Designing a minibinder against a Campylobacter geochelonis reductase

The surface covered by this binder was a set of beta strands and their neighbouring loops on the NADPH-dependent 7-cyano-7-deazaguanine reductase of Campylobacter geochelonis. The structures and all effects on binding came from computation, so they are presumably sensible guesses, but none was measured.

Target sequence: MKKVIFFVAVALFVAGCSYQNAPKEPTQQAVVKEDVINFVGPYDLTLELRSSDNWESATLADNSDAVYKLKRAPSGSGIYLENEDGVSIHFKENYGIVELVKGKPINVDIIK

Starting binder, 86 residues: SSFEITAKQMLHYAMDLAEDSDGKPVFFLDLNGNVLEEYGSDVDFSAFLEMSRLIEEYPDKIIFESDDVRIVPAENGLFTVYRKEN

Co-folded model of the target and the binder:
């Protein structure tokens, strides 16, 4: 049955459903597909960069648990993300350049 | 078409163009066309940090030129990227 007039309430009903969960979009994993890249830098620096929107934005976390929200900006190749505080990361196939402090770039390598 | 970028974005863009140049040099020029710096594909980002100070101090006087792209000053310390279509 199609739907059932699902449209109406999505599932109209409850139930339509009446089961585990809904037919509405399974909010399962398919809804949240995150891409994660891990980096290692000097002095045991480690970073984790996560995106769920194909790198139009990302969160960067360092090994002191600081988290930075970044947005994509133009680049000639690779992916470049930055925020207004001067934090940025620019990465390509196997390496990146990160600034956790404006004006102090650090070369990092991609793990895996 | 063209679009605007900041000085920091310009440096990262220029680095990508230098790395991807396939042996063709890229240049930072003054407004008269004199070469301030020339880079090949073996450049790393540290070489561009010296240019970053000139670009921040004189954003209206620096042009970037490569085989495929020209980047020129725009208003408010921004830069306009033009892709060469020939």
């Amino acid at each position: 049955m199609k739907k059932v007039i699902f449209f109406v309430a999505v599932a109209l009903f409850v139930a339509g459903c009446s089961y585990q969960n809904a037919p509405k979009e399974p909010t399962q994993q398919a809804v949240v597909k995150e891409d994660v890249i891990n980096f290692v830098g000097p002095y045991d620096l480690t970073l984790e960069l996560r995106s769920s929107d194909n790198w139009e934005s990302a969160t960067l976390a360092d090994n002191s648990d600081a988290v930075y929200k970044l947005k994509r900006a133009p680049s000639g190749s690779g992916i470049y993300l930055e925020n207004e505080d001067g934090v940025s990361i620019h990465f390509k196939e196997n390496y990146g350049i990160v600034e956790l402090v404006k004006g102090k770039p650090i070369n990092v390598d991609i793990i895996k | 078409s063209s679009f605007e970028i900041t000085a920091k974005q310009m440096l990262h863009y220029a680095m990508d163009l230098a790395e991807d140049s396939d042996g063709k040099p890229v240049f930072f020029l003054d407004l008269n066309g004199n070469v301030l710096e020339e880079y090949g594909s073996d450049v790393d980002f540290s070489a561009f940090l010296e240019m970053s100070r000139l670009i921040e101090e004189y954003p209206d006087k620096i042009i970037f030129e490569s085989d495929d792209v020209r980047i020129v000053p725009a208003e408010n310390g921004l830069f306009t990227v033009y892709r060469k279509e020939n």

The binder's first helix lay across target Y80, H90 and the loop from A73 to S77, while its second helix rested on target I97 and P105. Each variant was made from the best design so far, the parent sequence, and compared with it.

The first variant, Q to L at position 9, Y to W at position 13 and E to D at position 19, was predicted to bind far less avidly than the parent sequence. It had no reliable placement on the target. Leucine could not repeat Q9's hydrogen bond to target E82, but the other mutations may also have disturbed contacts with target P74 and K92.

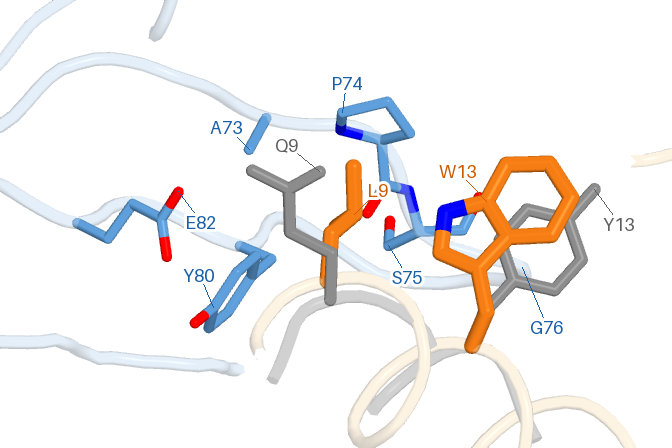
Q9L and Y13W on the parent pose near target P74 and E82, with old side chains gray, new ones orange and target residues blue. The close-ups each come from a single predicted structure, whose polar contacts are dashed; a bond that most other predictions lack is treated as absent in the text.

With Q to R at position 9 alone, predicted binding strength shrank sharply. Arginine might seem a natural partner for target E82, yet no dependable complex emerged. The shorter glutamine had also packed against target A73, so fit probably mattered more than charge.

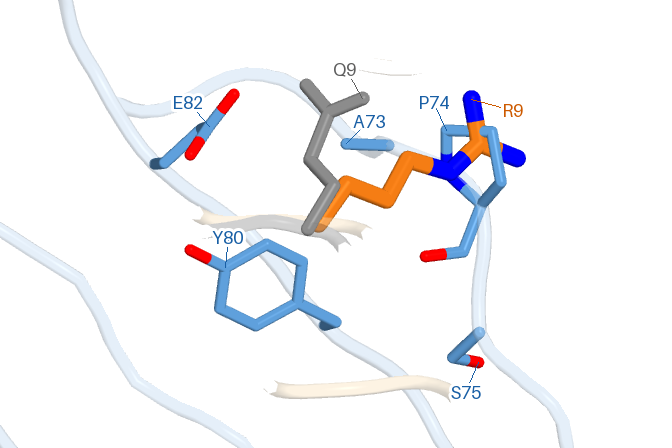
Q9R on the parent pose, near target A73 and E82.

Set against the parent sequence, K to E at position 8, Y to L at position 13 and F to L at position 45 gave far inferior modelled binding. The pose became uncertain. K8 had formed a salt bridge with target E99, which glutamate would repel, although the aromatic rings lost beside target P74 and P105 could also have contributed.

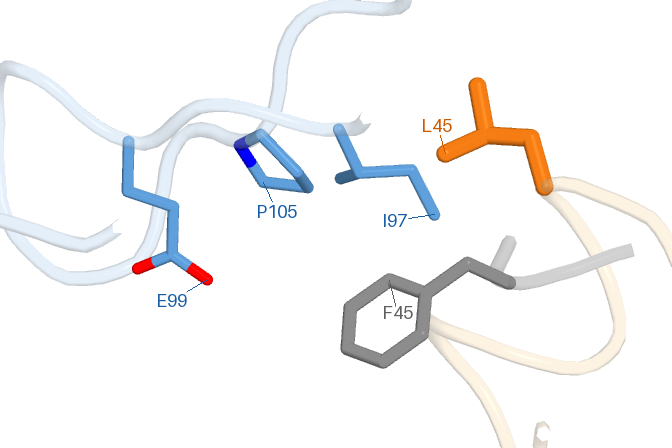
F45L on the parent pose, near target I97 and P105.

After Y replaced I at position 5, the binder was expected to bind much more loosely. I5 had rested on target P74, and the larger ring may not have fitted, though the model gave no trustworthy pose to check.

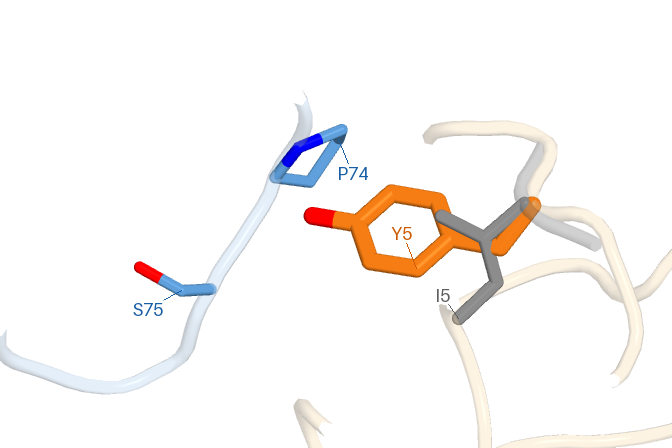
I5Y on the parent pose, near target P74 and S75.

The variant with Q to H at position 9, M to T at position 15 and D to H at position 16 likely bound far less avidly. Its position on the target was unresolved. D16 had hydrogen-bonded to the backbone of target G76 and S77 and to H90, and paired with K92. Losing that carboxylate was a plausible cause, though not an isolated one.

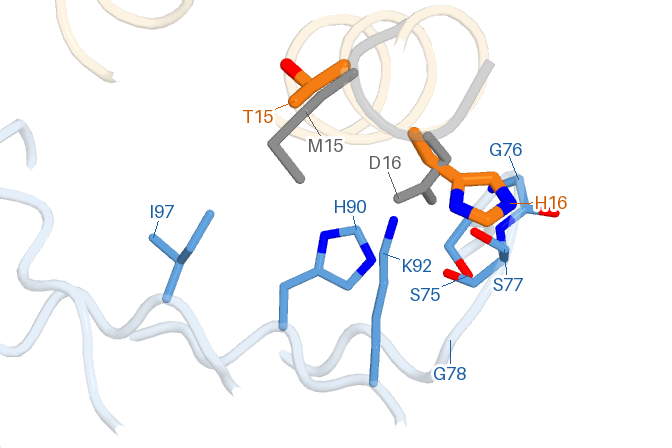
D16H and M15T on the parent pose, near target G76, K92 and I97.

For M to W at position 15, computed binding strength grew greatly. Methionine had touched only target I97, whereas tryptophan packed against H90, K92, Y95 and I97. Its broad ring presumably covered a patch that methionine had left partly open. Nearby, binder D16 gained a hydrogen bond to the target G78 backbone, while binder L49 eased away from target P105. This became the parent sequence.

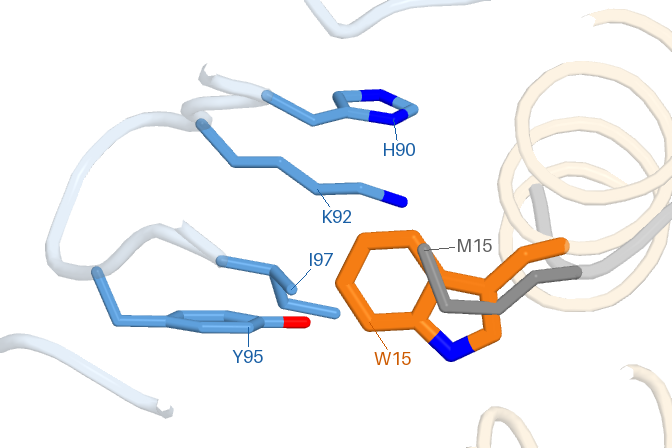
M15W among target H90, K92, Y95 and I97.

Modelled binding with K to A at position 8, Y to K at position 13 and E to F at position 19 was far inferior to that of the new parent. No pose was convincing. Alanine could supply neither K8's salt bridge nor its hydrogen bonds to target S88 and the G86 backbone, but the other mutations might share the blame.

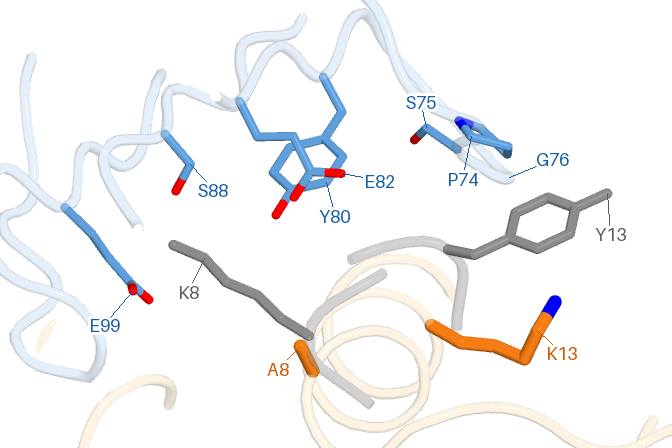
K8A and Y13K near target S75, S88 and E99.

After H to Y at position 12, the binder likely bound much more loosely. Histidine had packed on target Y80 and H90 and hydrogen-bonded to H90. With tyrosine the model could not settle on a complex, suggesting that this central spot needed a compact polar ring.

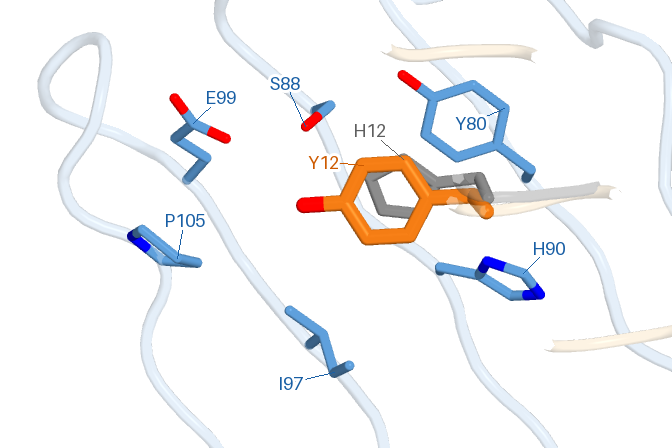
H12Y on the parent pose, near target Y80 and H90.

Combining W to Y at position 15, D to E at position 16 and F to V at position 45 was predicted to give far less avid binding. The docking was unreliable. Even the conservative mutations altered reach, with a smaller ring for the target Y95 patch and a longer acid for the G76 loop. Valine also removed the ring that lay against target I97 and P105 through N107.

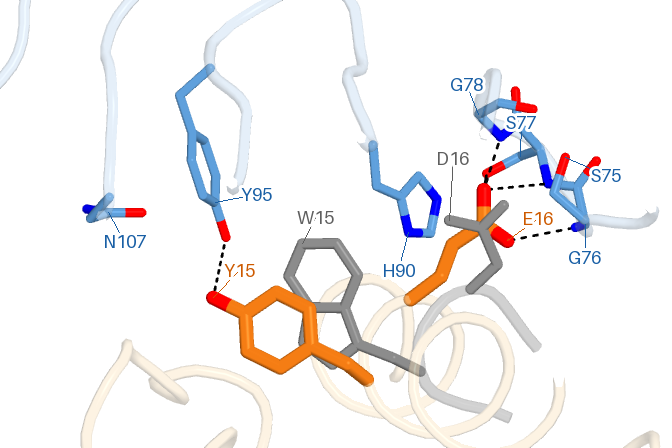
D16E and W15Y near target G76, H90 and Y95.

With D to P at position 44, S to K at position 52 and E to D at position 65, predicted binding strength grew. Serine, in the second helix, had made no lasting contact, while lysine reached target G103 and P105, probably using the hydrocarbon part of its long side chain. Positions 44 and 65 had no steady contact before or after, but indirect effects could not be excluded. All three mutations were carried forward.

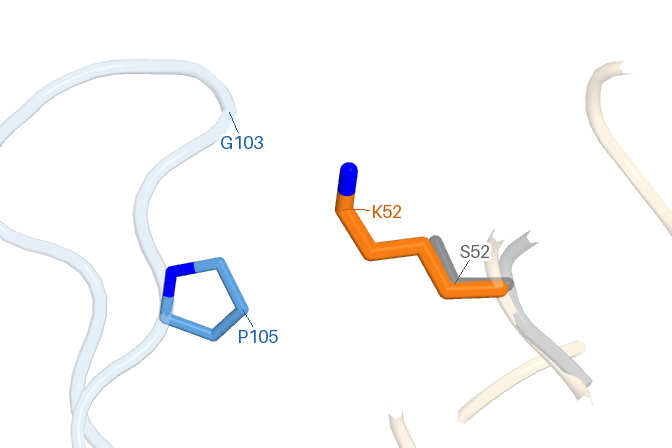
S52K beside target G103 and P105.

Against this parent sequence, W to D at position 15 was computed to bind far worse. The complex was no longer well defined. A small charged group presumably could not replace the ring's packing on target Y95 and I97, even with K92 nearby.

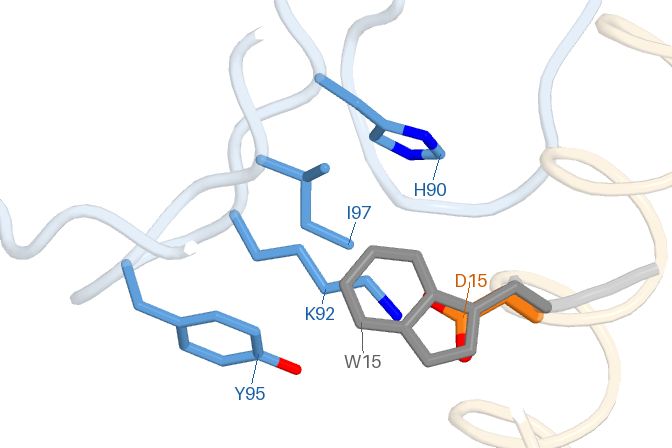
W15D on the parent pose, near target K92, Y95 and I97.

After I to T at position 5, predicted binding was much looser, with no dependable pose. I5 by then only grazed target P74, so the contacts did not explain the size of the loss.

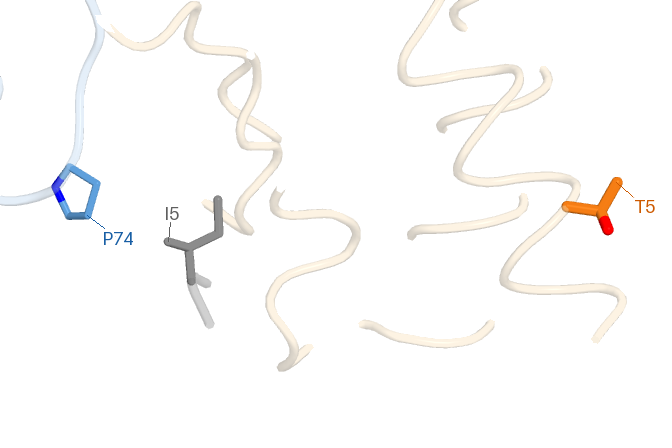
I5T on the parent pose, beside target P74.

The variant with E to I at position 19 likely bound about as well as the parent sequence. Isoleucine gave up the salt bridge with target K92 but still packed against it. Binder D20 picked up a salt bridge to that lysine, which may have compensated. The mutation was not kept.

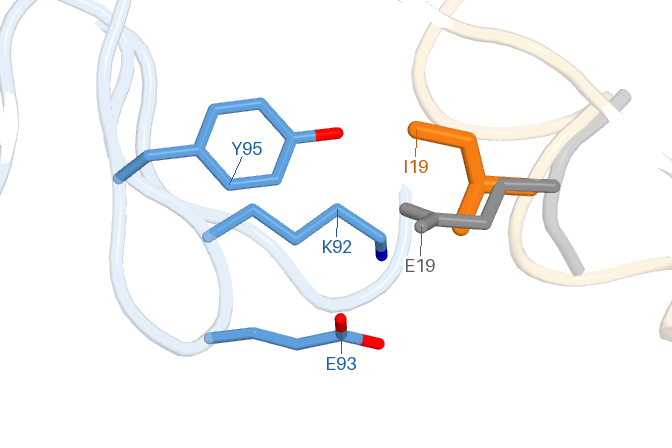
E19I near target K92 and Y95.

For K to Y at position 8, D to S at position 20 and F to M at position 48, modelled binding strength shrank steeply. The binder had no clear placement. The mutations took away the charge facing target E99, the acid at S77 and a ring on I97 and P105, and their effects could not be separated.

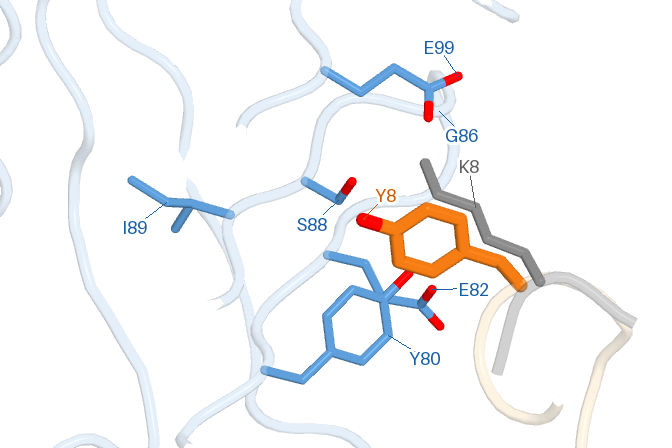
K8Y on the parent pose, near target S88 and E99.

With F to L at position 3, H to T at position 12 and Y to L at position 13, computed binding was far inferior to the parent's. Again the pose was doubtful. Rings that had rested on target P74, Y80 and H90, and S75, respectively, all gave way to smaller side chains, probably thinning the packing.

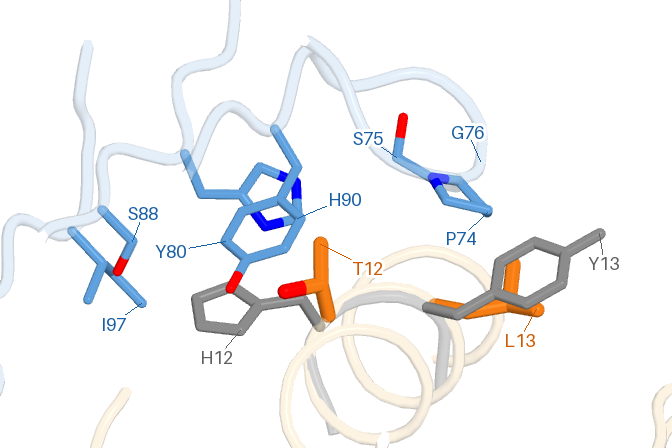
H12T and Y13L on the parent pose, near target S75, Y80 and H90.

After D to I at position 20, the binder was expected to bind much more loosely. Isoleucine still packed on target S77, but aspartate's hydrogen bonds to that serine's side chain and backbone were gone. This exposed loop seemed to need a polar partner.

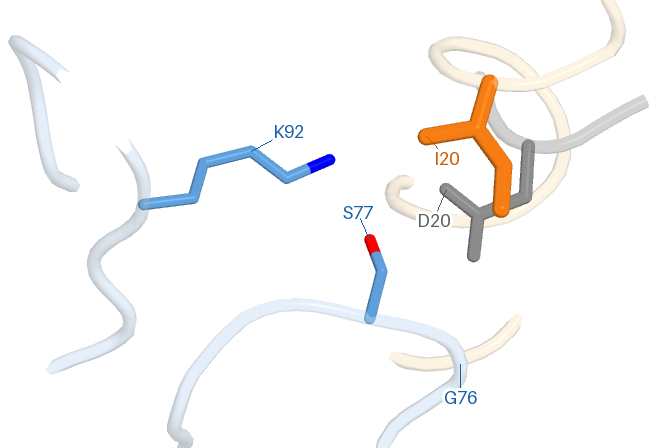
D20I near target G76, S77 and K92.

The variant with Q to V at position 9, D to T at position 20 and L to N at position 49 likely bound far less avidly. It yielded no credible complex. L49 had hardly reached target P105, so disrupted hydrogen bonds to target E82 and S77 were the more obvious suspects.

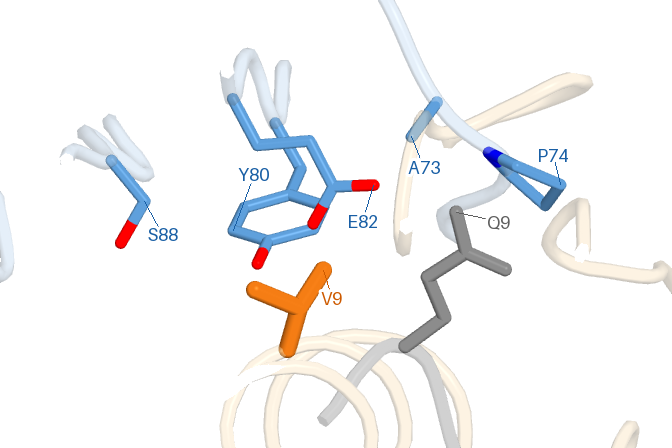
Q9V on the parent pose, near target A73 and E82.

For Y to S at position 13, predicted binding strength shrank drastically, and the pose became uncertain. Tyrosine had lain against target S75, and serine was probably too small to cover that part of the loop.

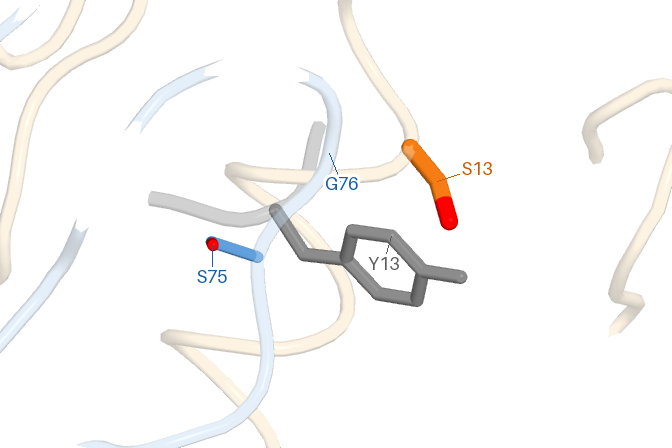
Y13S on the parent pose, near target S75 and G76.

The best design overall carried M15W, D44P, S52K and E65D. It had a confidently modelled interface and was predicted to bind far better than the starting binder.

Final sequence: SSFEITAKQMLHYAWDLAEDSDGKPVFFLDLNGNVLEEYGSDVPFSAFLEMKRLIEEYPDKIIFDSDDVRIVPAENGLFTVYRKEN

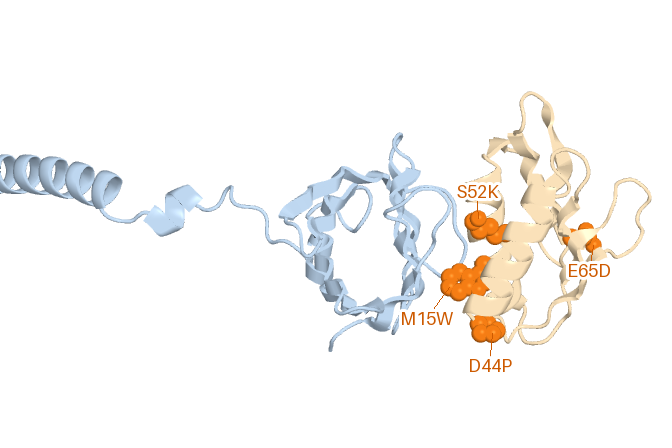
The whole final complex, with the target pale blue, the binder pale orange and side chains that differ from the start as orange spheres.

For this target, the predictions favored a first helix with a large aromatic at position 15, where tryptophan covered target H90, K92, Y95 and I97. Around it they favored precisely sized polar residues: Q9 for target E82, H12 for H90 and D20 for S77, along with Y13 against S75 and the retention of I5. Binder K8 facing target E99, D16 at the G76 loop, F3 on P74, and F45 and F48 on I97 and P105 also looked worth keeping, though they were only mutated in combinations. Lysine at position 52 may have usefully extended the interface, and position 19 tolerated isoleucine. The mutations to avoid were longer or bulkier residues at positions 9 and 12, small polar ones at 13 and 15, tyrosine or threonine at 5, and a hydrophobic one at 20.